Engineer: The target is bacterial calpastatin.

Target sequence: MPQPPNLQRFLDAQQRDYATALSEIRAGRKRSHWMWYIFPQVQGLGYSETARFYAIQNRQEAEAYLQHPVLGPRLREISAALLTLADTDATHIMGSPDDLKLRSSMTLFAALEGADPVFQRVLDKFFGGEPDKKTLQLLRQHP

Starting minibinder: MELVERFAGMSPEEQLEELREYLDDEDFEFLKQMSEDMTEEEQEKYYEEVWESIDEELEREFR

Analyst: All structures and binding effects here are computed estimates, untested by experiment.

Engineer: What comes of swapping E to I at position 29 and V to L at 50 in the binder?

Analyst: E29 rests against target Y47, and V50 against target S96. The pair is predicted to impair binding. Both new side chains keep those partners, while binder Q33 loses a backbone hydrogen bond to target K134. The extra hydrophobic bulk apparently adds little.

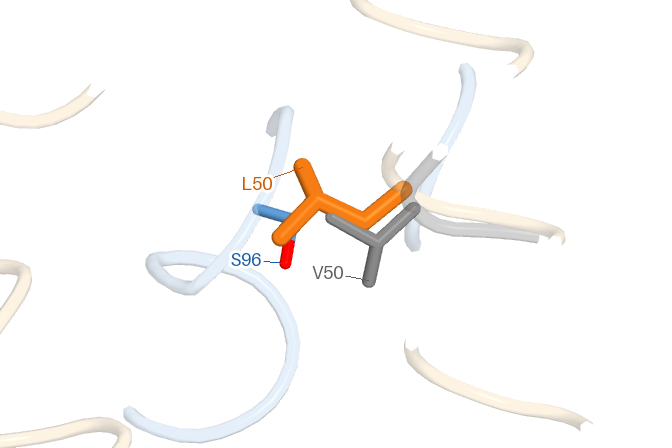
V to L at 50 beside target S96, with the old side chain gray, the new one orange and the target blue. Here and below, any dashes link polar atoms that lie close in one sampled model; the discussion ignores those that don't recur across predictions.

Engineer: And E to K at position 49?

Analyst: E49, on the binder's fourth helix, sits near the target's similarly negative D89. The calculation favors the swap, making this the parent sequence. K49 forms a salt bridge with D89 and touches target T91, probably turning repulsion into attraction.

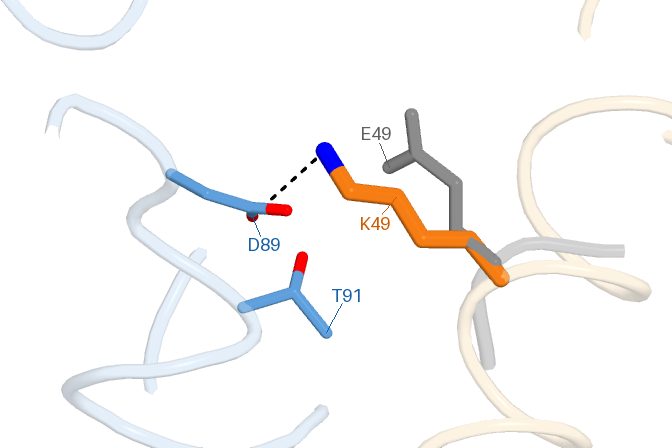
E to K at 49, with target D89 and T91.

Engineer: What about E to D at 29 with S to F at 53?

Analyst: E29 leans on target Y47, while S53 only grazes target T91 and G95. This design is expected to enhance affinity and becomes the parent. D29 hardly reaches Y47, but F53 lies against target R29, T91, H92 and G95, and binder M38 now meets target L100. The added surface may help, though neither swap is tested alone.

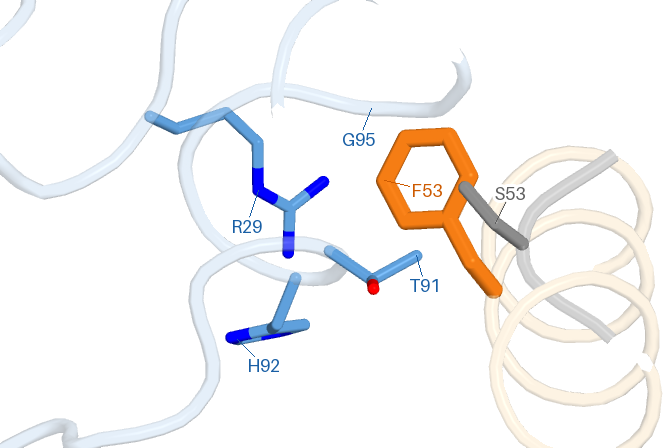
S to F at 53, with target R29, T91, H92 and G95.

Engineer: How do E to R at 26 and F to E at 30 fare?

Analyst: Both sit on the third helix. E26 hydrogen-bonds to target W36 and S48, and F30 nestles among target W36, L45, P97, L100 and K101. The design is strongly disfavored, with no reliable bound arrangement. Putting a charge in that largely hydrophobic patch is a plausible cause, but R26 may contribute.

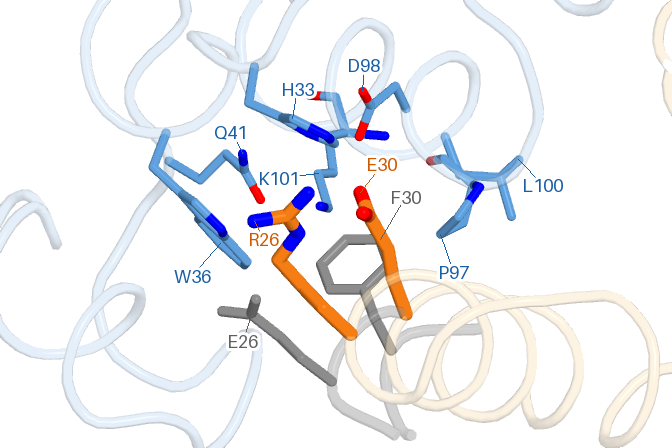
F to E at 30 and E to R at 26, overlaid on the parent's pose near target W36, P97, L100 and K101.

Engineer: Suppose E goes to W at 26 and E to Y at 56?

Analyst: Besides E26's bonds to target W36 and S48, the parent has one from E56 to target H92. The calculation disfavors these swaps. W26 merely brushes its neighbors and Y56 finds no lasting partner, so the rings seem to give up polar contacts without replacing them.

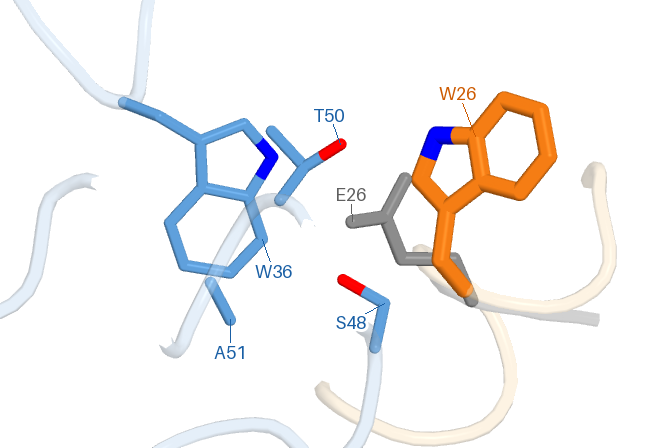
E to W at 26, with target W36, S48, T50 and A51.

Engineer: And F to I at 30 alone?

Analyst: That replaces the ring lying between target W36, L45, P97, L100 and K101. Affinity is expected to fall sharply, and the complex cannot be modeled with confidence. Isoleucine is hydrophobic too, so the patch probably needs phenylalanine's size and flat shape.

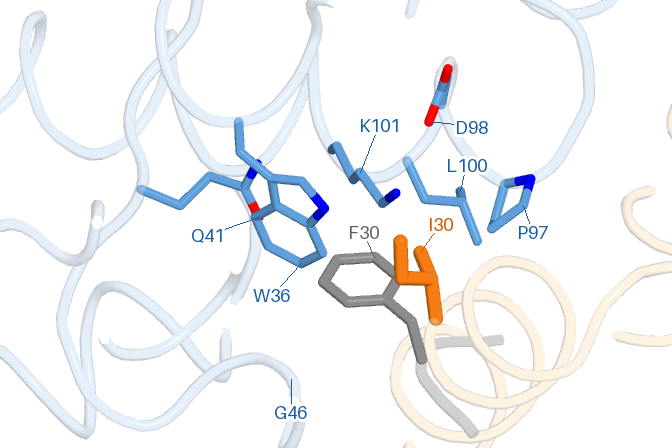
F to I at 30, overlaid on the parent's pose near target W36, P97, L100 and K101.

Engineer: What does M to F at 38 do?

Analyst: M38 reaches from a binder loop to target L100. The swap is predicted to impair binding severely, leaving no trustworthy pose. A rigid ring may not fit where flexible methionine does.

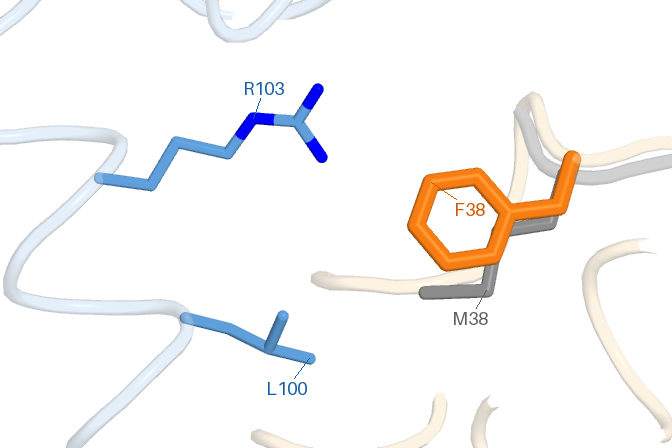
M to F at 38, overlaid on the parent's pose near target L100 and R103.

Engineer: How about Y to S at 46 with R to D at 60?

Analyst: Y46 hydrogen-bonds to target S96 and D99 and touches L100. R60 lies near the target's positive R29. The combination is expected to reduce affinity, so the parent stays. Neither new residue holds a contact, and the third helix trades some hydrogen bonds. Removing the charge clash evidently doesn't offset the other changes.

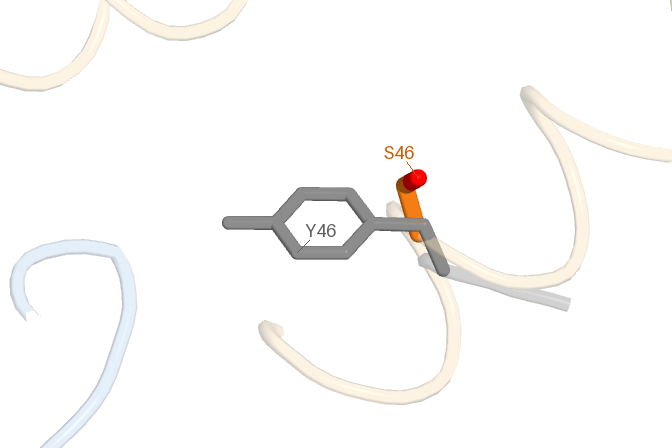
Y to S at 46, with the parent overlaid on the new pose and no target residue close enough to draw.

Engineer: And D to T at 27?

Analyst: D27 touches target P97 and forms a salt bridge with K101, though the target's negative D98 is close. The calculation heavily disfavors threonine and yields no dependable complex. The salt bridge likely matters more than the nearby repulsion.

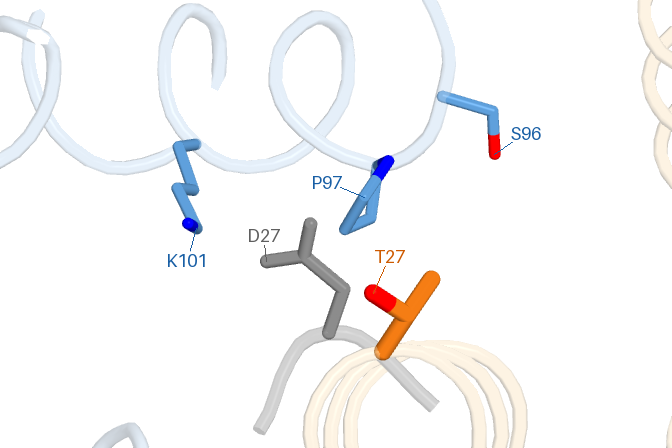
D to T at 27, with target S96, P97 and K101.

Engineer: What happens with Y to T at 46 and V to T at 50?

Analyst: Y46 contacts target S96, D99 and L100, and V50 contacts S96. Predicted binding is essentially unchanged, and the parent is kept. T46 just skims L100, but the binder's T50 hydrogen-bonds to S96, perhaps compensating. Tyrosine is therefore not indispensable.

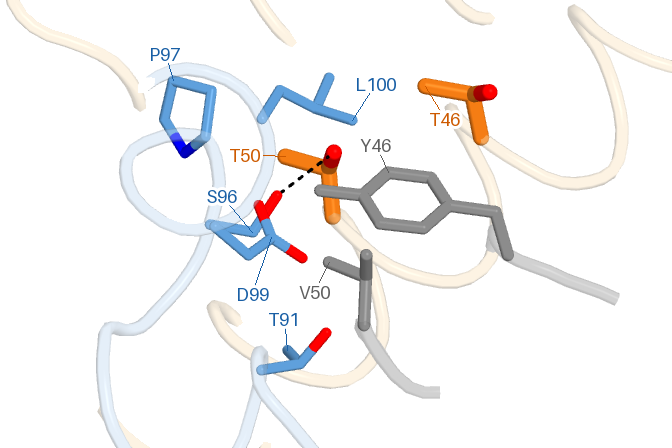
Y to T at 46 and V to T at 50, with target T91, S96, P97, D99 and L100.

Engineer: What about M to K at 34 with Y to W at 46?

Analyst: M34 sits against target L100 and K134, and Y46 against S96, D99 and L100. A large loss of affinity is expected, and no convincing pose emerges. Lysine could repel K134, or tryptophan could crowd the interface; the pair can't distinguish these.

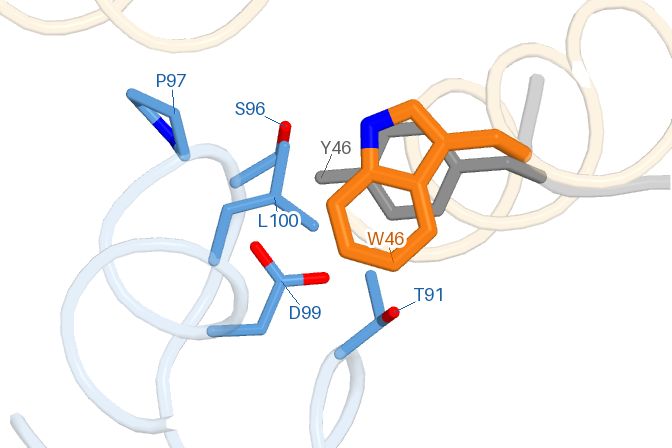
Y to W at 46, overlaid on the parent's pose near target S96, D99 and L100.

Engineer: And Y to T at 46 with F to T at 53?

Analyst: Y46 bonds to target S96 and D99, while F53 covers target R29, T91, H92 and G95. These swaps are predicted to improve binding and are carried forward. T46 makes only glancing contact, but T53 touches G95 and hydrogen-bonds to the S96 backbone. Binder D29 gains a bond to the target's Y47 backbone, while E26 loses its hydrogen bonds and rests on target W36 and T50. Smaller side chains may let the binder reseat against these loops.

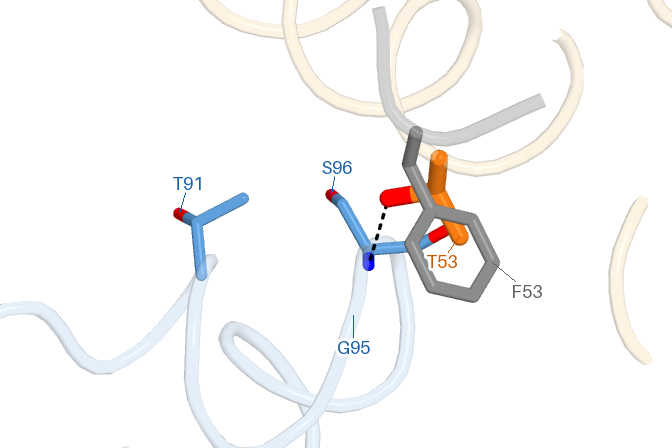
F to T at 53 near target T91, G95 and S96, with the parent overlaid on the new pose.

Engineer: How does E to P at 26 fare?

Analyst: E26 now lies on target W36 and T50. Proline is strongly disfavored by the calculation, with no credible docking. It lacks a backbone NH and restricts the chain, which may distort the third helix.

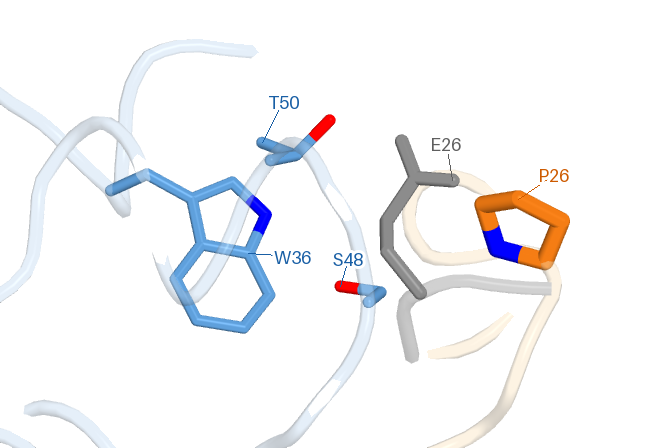
E to P at 26, overlaid on the parent's pose near target W36, S48 and T50.

Engineer: And E to P at 26 with V to S at 50?

Analyst: Alongside E26's contacts, binder V50 touches target S96 and P97. This design is also predicted to impair binding greatly, and its placement is uncertain. Proline alone does as much, so serine's effect is hidden.

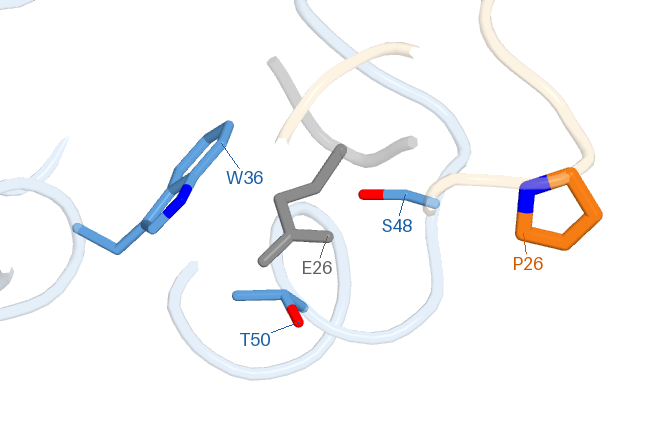
E to P at 26, overlaid on the parent's pose beside target W36, S48 and T50.

Engineer: What about D to L at 24?

Analyst: D24 is in the loop before the third helix and has no stable target contact. The swap is expected to reduce affinity drastically, leaving no reliable complex. Contacts don't explain this; aspartate may stabilize the start of the helix.

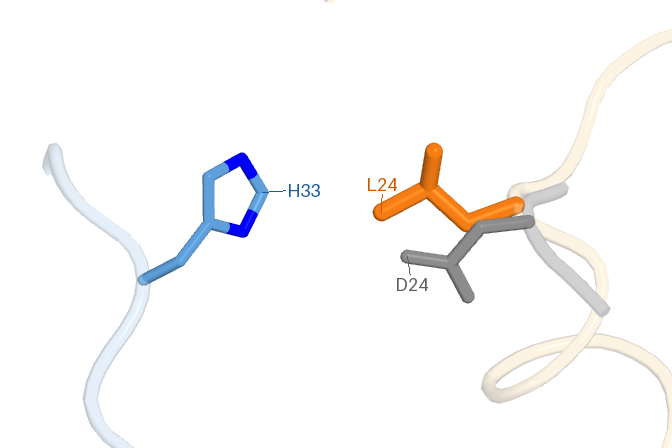
D to L at 24, overlaid on the parent's pose near target H33.

Engineer: Suppose E to P at 26 comes with E to R at 57?

Analyst: E26 meets target W36 and T50, whereas E57 has no consistent partner in this parent. The calculation strongly disfavors the pair and settles on no pose. Proline is again the likely cause.

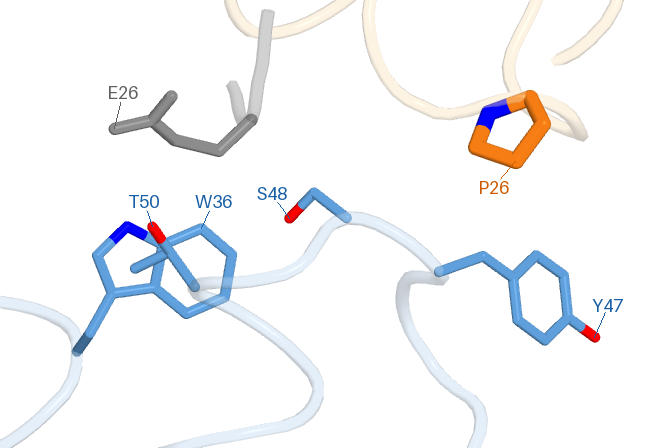
E to P at 26, overlaid on the parent's pose near target W36, Y47, S48 and T50.

Engineer: And A to D at 8 with E to R at 57?

Analyst: Neither A8, on the first helix, nor E57 holds onto the target. Expected affinity stays about level, so the parent remains. The new residues make no lasting contacts either, which probably explains the tolerance, although binder V50 slips off target P97.

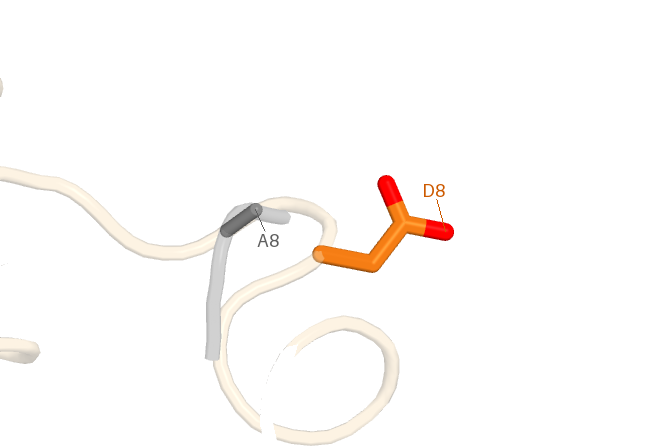
A to D at 8, with the parent overlaid on the new pose and no target residue close enough to draw.

Engineer: What of Q to D at 33 with V to L at 50?

Analyst: Q33 rests on target Y47 and has a backbone hydrogen bond to K134; V50 touches target S96 and P97. The design is predicted to impair binding substantially. D33 shifts to target L45 and the G46 backbone, L50 keeps only S96, and binder D29 loses its bonds to the target's Y47 and S48 backbone. Disturbing that loop's contacts may be costly, though either swap could be responsible.

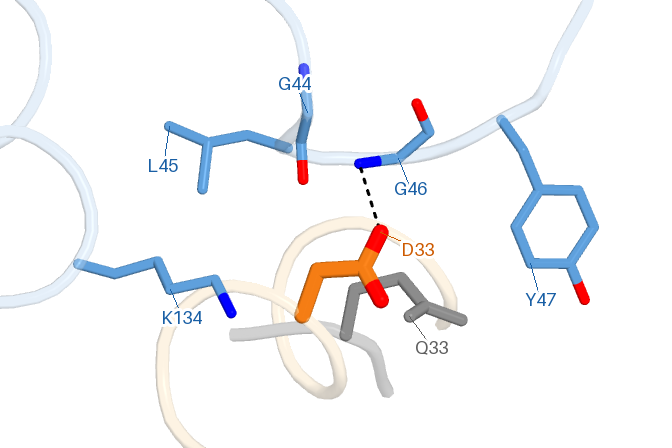
Q to D at 33, with target G44, L45, G46, Y47 and K134.

Engineer: Which design comes out best overall?

Analyst: The one carrying D29, T46, K49 and T53. It is predicted to bind far better than the start, with a confidently modeled interface.

Final sequence: MELVERFAGMSPEEQLEELREYLDDEDFDFLKQMSEDMTEEEQEKTYEKVWETIDEELEREFR

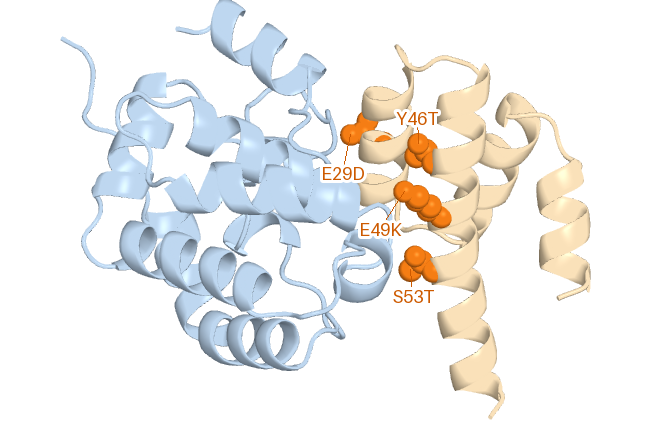
The final complex, with the target pale blue, the binder pale orange and changed side chains as orange spheres.

Engineer: So what does this target want from a binder?

Analyst: On the third helix, the predictions favor an aromatic F30 in the patch around target W36 and L100, and an acidic D27 facing target K101. Binder D29 bonds to the backbone of the target's Y47 loop, while Q33 and the acidic E36 hold target K134.

On the fourth helix, they favor lysine over glutamate at 49, although its salt bridge to target D89 is absent from the final model. Compact residues suit the target's G95 to P97 loop, with valine at 50 and a hydrogen-bonding threonine at 53, accompanied by threonine at 46.

They argue against proline at 26, leucine at 24, phenylalanine at 38 and replacing D27 or F30. Leucine at 50, tryptophan at 26 or 46, lysine at 34 and aspartate at 33 also appear unfavorable, but only on evidence from paired swaps.